# Design review: a nanobody against a SnoaL-like domain protein

Target, a SnoaL-like domain-containing protein: MTNTGAAWLERYVRAWETNDPADIAEVFSEDAVYDYRPDGSDSVTGRDAIAADWAAEGDEPGTWTFEGSVLTESPGLVVVQGITRYPGHADYDNLWVVRLDDDGRATRFTEWCTERAG

Starting nanobody: QVQLQESGGGLVQAGGSLRLSCAASGRTSRIFYIGWFRKAPGKEREFVAAINWDSGRPYYADSVKGRFAFSRDNAKNTVYLQMNSLKPEDTAVYYCVALRDGARQFSIEKAYSYWGQGTQVTVSS

Folding the sequences together gives this model.
Amino acid sequence: MTNTGAAWLERYVRAWETNDPADIAEVFSEDAVYDYRPDGSDSVTGRDAIAADWAAEGDEPGTWTFEGSVLTESPGLVVVQGITRYPGHADYDNLWVVRLDDDGRATRFTEWCTERAG
Amino acid sequence: QVQLQESGGGLVQAGGSLRLSCAASGRTSRIFYIGWFRKAPGKEREFVAAINWDSGRPYYADSVKGRFAFSRDNAKNTVYLQMNSLKPEDTAVYYCVALRDGARQFSIEKAYSYWGQGTQVTVSS
């Protein structure tokens, strides 16, 4: 599939907008690992645990915007680059490294997130 | 697991100053922002200040800008809220709070996973 990364990103953004476990299930494999930091110091394992984190601490709909796209991809690997903006708070540069299974779900998601200078 | 311990609360006259401290321990690598919320009698909890754990960049609620100064001690996992020009309306229980990776909205109560037990600040007229 020539645009597997873009389709995954659309599902990720939808899940981010909804925080719905059904939408999150379209994004992550059952045993997915979510790395909040690239050094592995803060990771969550399992789709159910990821969904629980998002339900508890997820962004409220309409309080953020995301501008991003697939920077590059190869079979089973997607790199996303973007900017997340939170009006009244801060903006962030994002770099995501995403490993995909054959169904197009993330088996590993690793986030580099840097607060932009104000 | 992150644990937060506040200190430095007390009674002060209007116009006075207090310095609150919060010591963080445990898995402090999970902290993205650390900050303060306060709860006054009859009011909802409100955001006071937050600091980016790594950069030390502070953010303040409008009601405290110019009066409060928030800083981190780089040698310790401790942050300080210097509260100057205190007013009776600043009377509240002040909670140290930490926002883990994955959350970004430092002024939103729901975003905070870790809460201290609170320290009382009372400003008398």

The site spans target strand residues Y86, H89, Y92, E111 and E115, helix residues D53 and E57, and loops carrying R37, D42, D59 and T63. All structures and binding outcomes here are computed, not measured. Numbering is sequential along each chain, with no antibody scheme. Mutations are always in the binder, and the parent is the best design so far.

## F32M and S107I

In CDR1, F32 packs on target Y92. In CDR3, S107 packs on target H89 and hydrogen-bonds to it through side chain and backbone. The variant is predicted to bind more tightly and becomes the parent. M32 keeps its packing, while I107 gives up only the side-chain bond. Binder F106 gains a backbone bond to H89. Neither mutation can take sole credit.

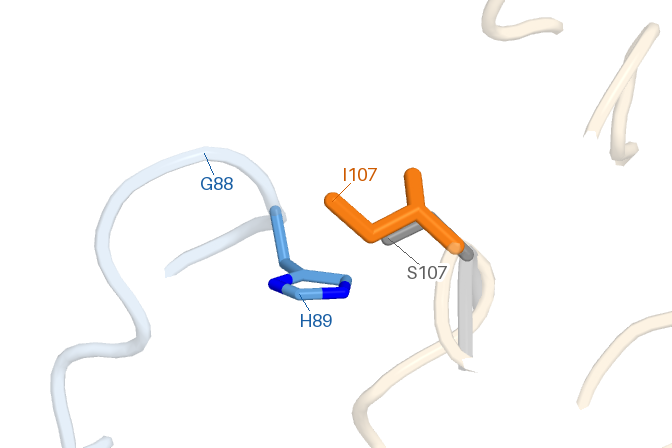
S107I beside target G88 and H89, with the old side chain gray, the new one orange and target residues blue. Only one of the repeated predictions is pictured each time, with dashes for its possible hydrogen bonds; the text follows the consensus of the predictions, so the two can differ.

## Q105K

Q105 in CDR3 hydrogen-bonds to target T63 and packs against Y86 and H89. The prediction places the variant far below the parent. It yields no reliable pose, so contacts cannot explain the drop.

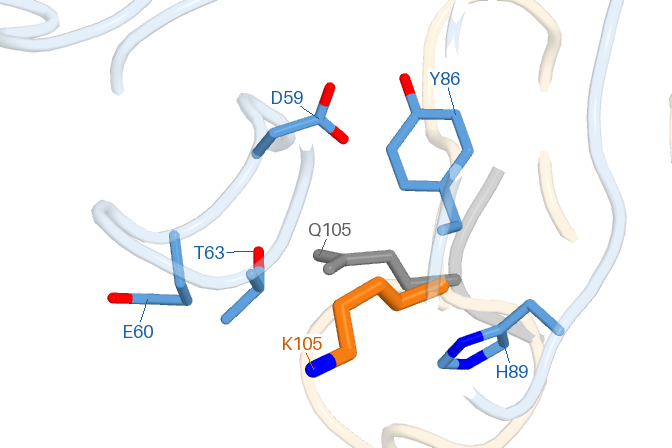
Q105K laid onto the parent's pose, near target T63, Y86 and H89.

## D101N

D101 in CDR3 packs on target Y36, R37 and D42, pairing with R37 but sitting close to D42's like charge. Predicted binding is higher, and D101N is carried forward. N101 keeps Y36 and hydrogen-bonds to D42, while binder S29 gains contact with target S41. Relieving the repulsion probably outweighs the lost salt bridge.

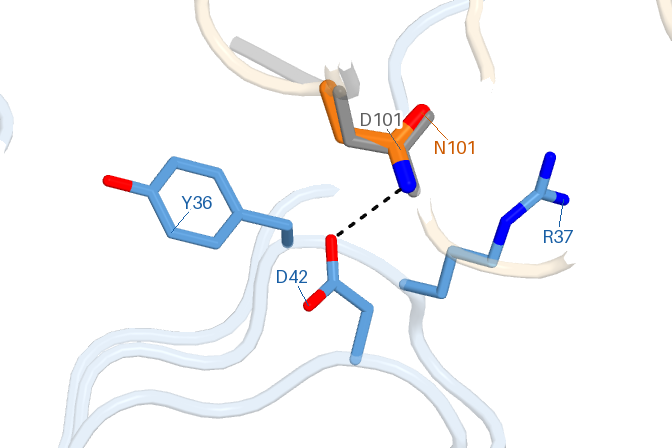
D101N with target Y36, R37 and D42.

## R57S and Q105T

R57 in CDR2 forms a salt bridge with target E115, bonds to the R116 backbone and packs on A117. Q105 contacts target T63, Y86 and H89. The modelled effect on binding is negative. S57 only grazes E115, T105 retains just Y86, and binder I107 loses its backbone bond to H89. Either shorter side chain may lack the necessary reach.

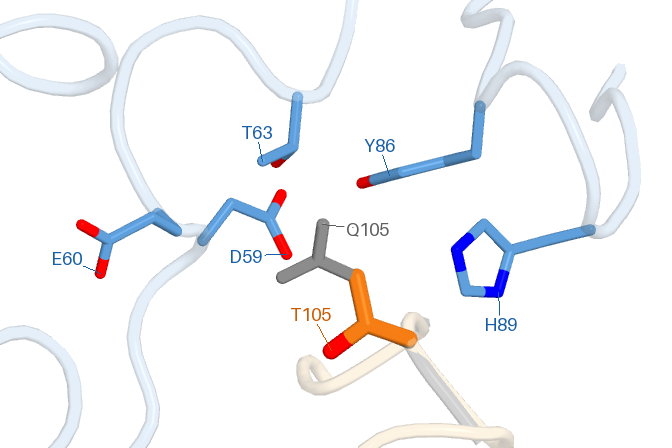
Q105T with target T63, Y86 and H89.

## D54S and N101G

D54 in CDR2 pairs with target R37, and N101 contacts target Y36 and D42. Binding is expected to be far looser than the parent's. S54 has no lasting contact, G101 hardly reaches its former partners, and binder S29 leaves target S41. Both mutations strip contacts from one target loop, which plausibly explains the loss.

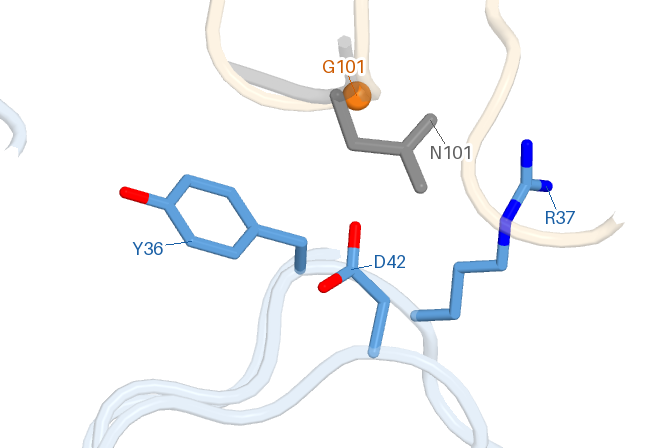
N101G with target Y36, R37 and D42.

## I31D and R57M

The I31 backbone in CDR1 hydrogen-bonds to target R37, while R57 engages target E115 through A117. The pair ranks far below the parent in predicted binding, with no trustworthy pose. Both mutations make the binder more negative against an acidic site, a possible but unconfirmed cause.

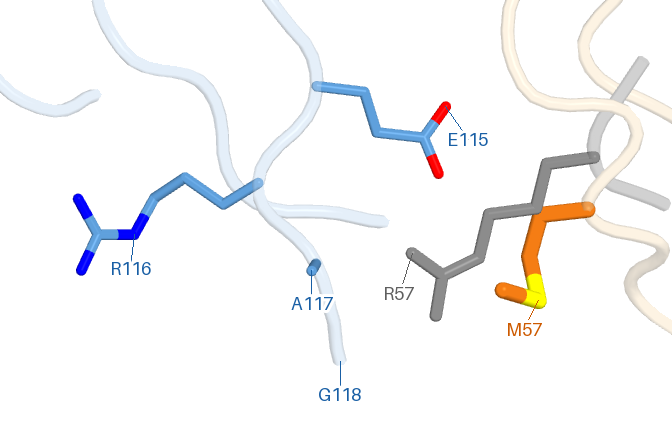
R57M with target E115, R116 and A117.

## N52Y

N52 in CDR2 hydrogen-bonds to target E115. Predicted binding is about steady, and the parent stays. Y52 packs on E115 and bonds to its backbone, apparently exchanging one useful contact for another.

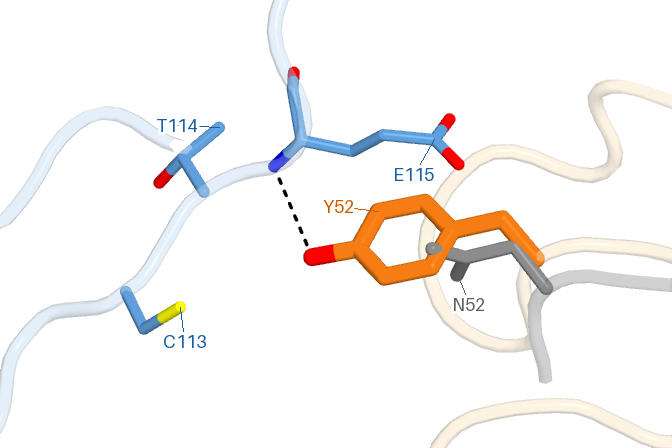
N52Y with target C113, T114 and E115.

## Q105P

Q105 links target T63, Y86 and H89. The computed effect of proline is negative. P105 keeps only Y86, and binder R57 loses its bonds to target E115 and R116, despite new packing elsewhere. Proline cannot donate a hydrogen bond to T63 and may also reshape the loop.

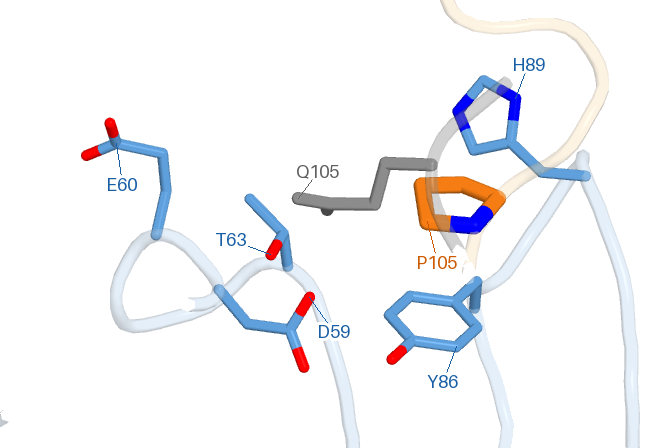
Q105P with target T63, Y86 and H89.

## Y33V

Y33 in CDR1 hydrogen-bonds to target Y92 and E115. The variant is predicted to bind far more loosely, and no dependable pose emerges. Valine has neither the length nor the hydroxyl to bridge those residues, a plausible reason.

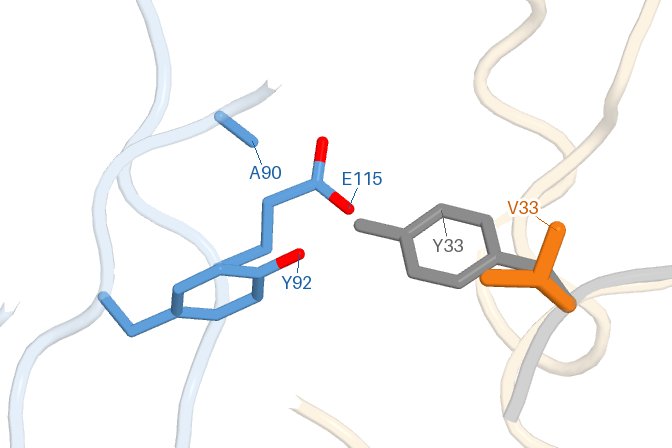
Y33V laid onto the parent's pose, near target Y92 and E115.

## Q105K with N101 present

Q105 still contacts target T63, Y86 and H89, in a parent that now includes D101N. The prediction places this variant above the parent, and it is carried forward. K105 preserves all three contacts and adds a salt bridge to target D59, the likely benefit. Binder R100 also gains contacts with target D53.

Only position 101 differs from the earlier Q105K variant. The reversal could reflect coupling within CDR3 or variability in the prediction.

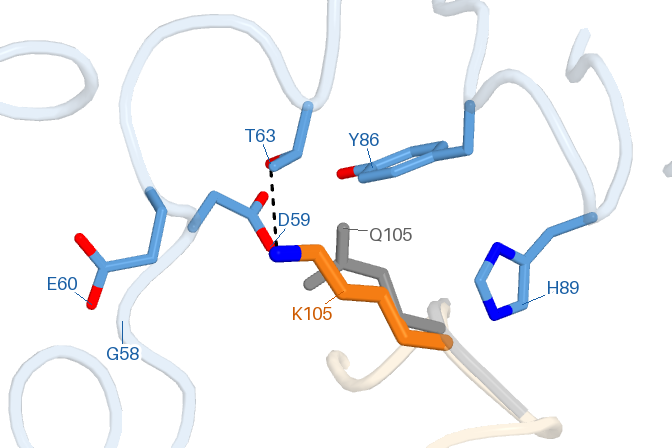
Q105K with target D59, T63, Y86 and H89.

## S29Y and R104M

S29 in CDR1 bonds to target R37 and S41. R104 in CDR3 packs on target Y86 and Y92 and pairs with E111. Predicted binding is much lower, without a credible pose. Methionine cannot form the salt bridge and tyrosine may crowd the target loop, but their effects are not separated.

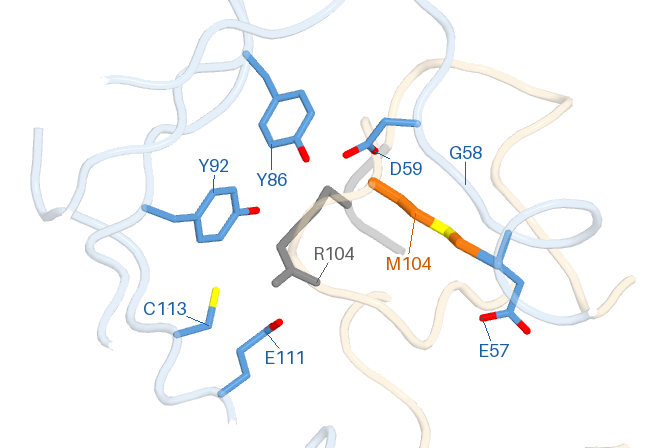
R104M with target Y86, Y92 and E111.

## R30N and N52R

R30 in CDR1 packs on target D42 and forms a salt bridge with it, while N52 contacts target E115. The modelled effect is strongly negative. N30 retains only packing. R52 gains a salt bridge to E115, but binder S29 and I31 lose their backbone bonds to target R37. The new charge pair seemingly cannot offset a loosened CDR1.

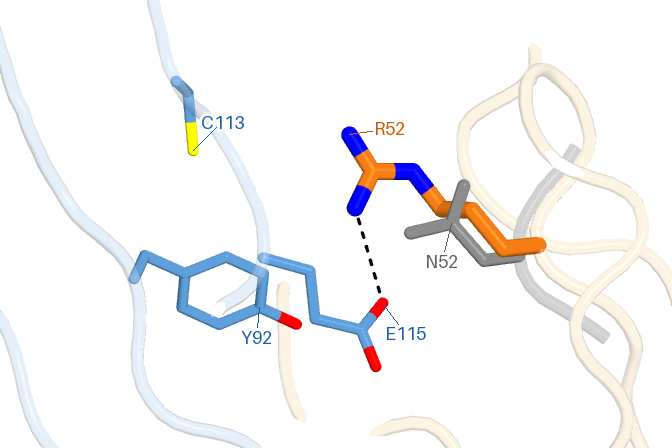
N52R with target Y92, C113 and E115.

## A103R

A103 in CDR3 only brushes target E57. The variant is expected to bind far more loosely than the parent. R103 reaches target Y12 and W16 and makes a backbone bond to Y86. Meanwhile, binder R27, S29 and R100 lose contacts with target D42, S41 and D53, respectively. Accommodating the large side chain may shift the binder, so new contacts need not mean improvement.

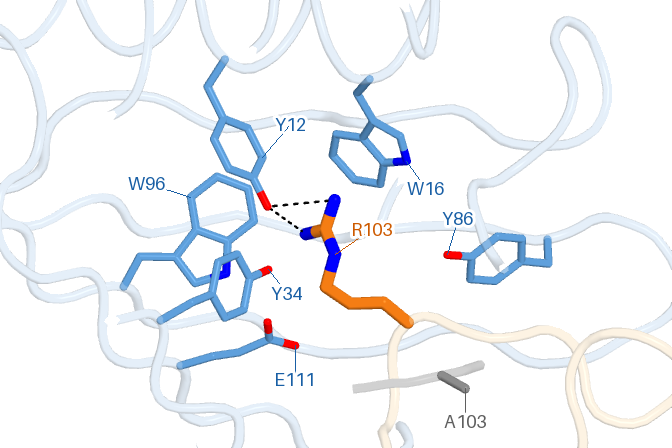
A103R near target Y12, W16 and Y86, with the parent laid onto the new pose.

## K105P and I107S

K105 contacts target D59, T63, Y86 and H89. I107 packs on H89 and bonds to it through the backbone. The prediction puts the pair far below the parent. P105 keeps its packing but loses both polar contacts, and S107 makes only a side-chain bond to H89. CDR1's backbone bonds to target R37 also disappear, suggesting a disturbance beyond CDR3.

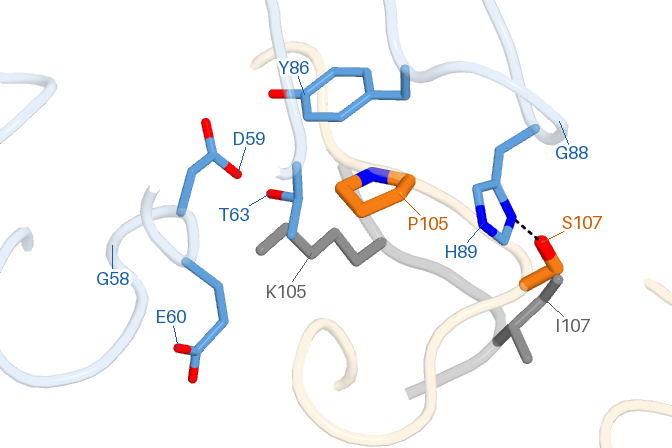
K105P and I107S with target D59, T63, Y86 and H89.

## R104P

R104 lies against target Y86 and Y92 and pairs with E111. Computed binding is much lower, and the pose is unresolved. As with R104M, the charge is gone, though proline also removes reach and constrains the backbone.

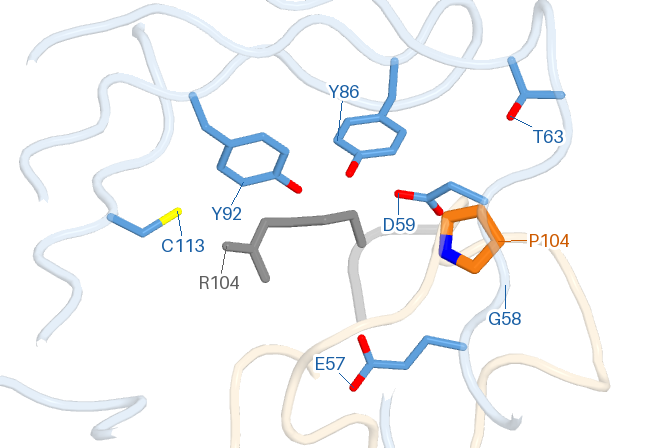
R104P laid onto the parent's pose, near target Y86 and Y92.

## R57A and Y59Q

In this parent, R57 contacts target R116 and A117, while Y59, also in CDR2, bonds to and packs on target E115. The predicted effect is strongly negative. A57 makes no stable contact, and Q59 keeps only the hydrogen bond. Lost packing along this edge is a reasonable explanation, although binder R100 also loses contacts with target D53.

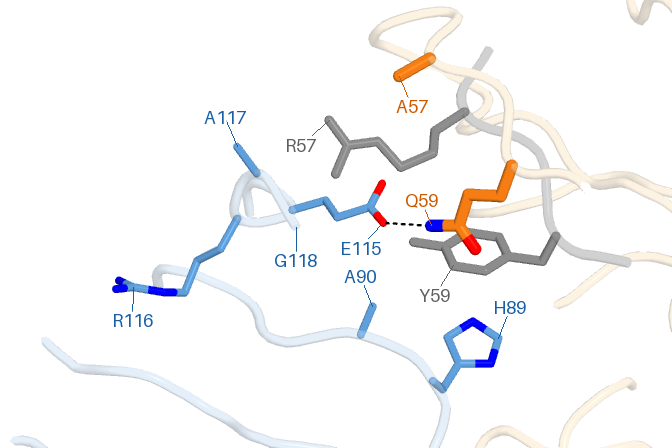
R57A and Y59Q with target E115, R116 and A117.

## The resulting design

The best design carries F32M, D101N, Q105K and S107I. Its predicted binding is far better than the starting nanobody's, with a confidently modelled interface.

Final sequence: QVQLQESGGGLVQAGGSLRLSCAASGRTSRIMYIGWFRKAPGKEREFVAAINWDSGRPYYADSVKGRFAFSRDNAKNTVYLQMNSLKPEDTAVYYCVALRNGARKFIIEKAYSYWGQGTQVTVSS

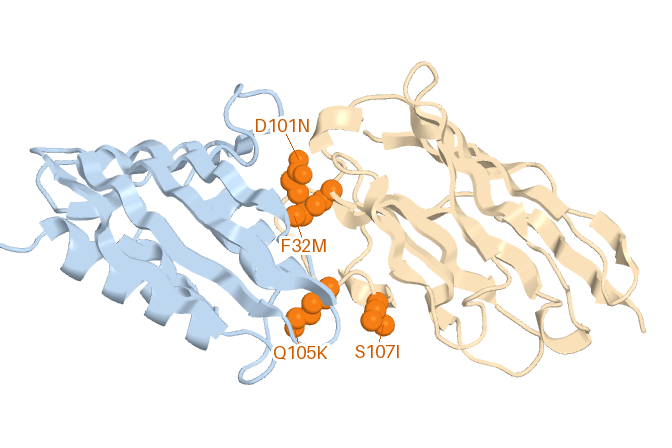
The final complex, with the target pale blue, the binder pale orange and the changed side chains as orange spheres.

## What the predictions favor

The predictions favor long, basic CDR3 side chains facing target acids: R100 at D53 and E57, R104 at E111, and K105 at D59, the last supported only alongside N101. Position 101 does best with a neutral amide beside target D42.

On the target's strands, binder Y33 bridges Y92 and E115, while M32 and I107 supply hydrophobic packing on Y92 and H89. Position 52 accepts asparagine or tyrosine. The favored design also keeps binder R30, D54, R57 and Y59, along with CDR1's backbone bonds to target R37, though these residues were only changed in pairs.

The predictions argue against an acid at binder position 101, arginine at 103, proline at 104 or 105, and shortening the side chains that reach across to the target.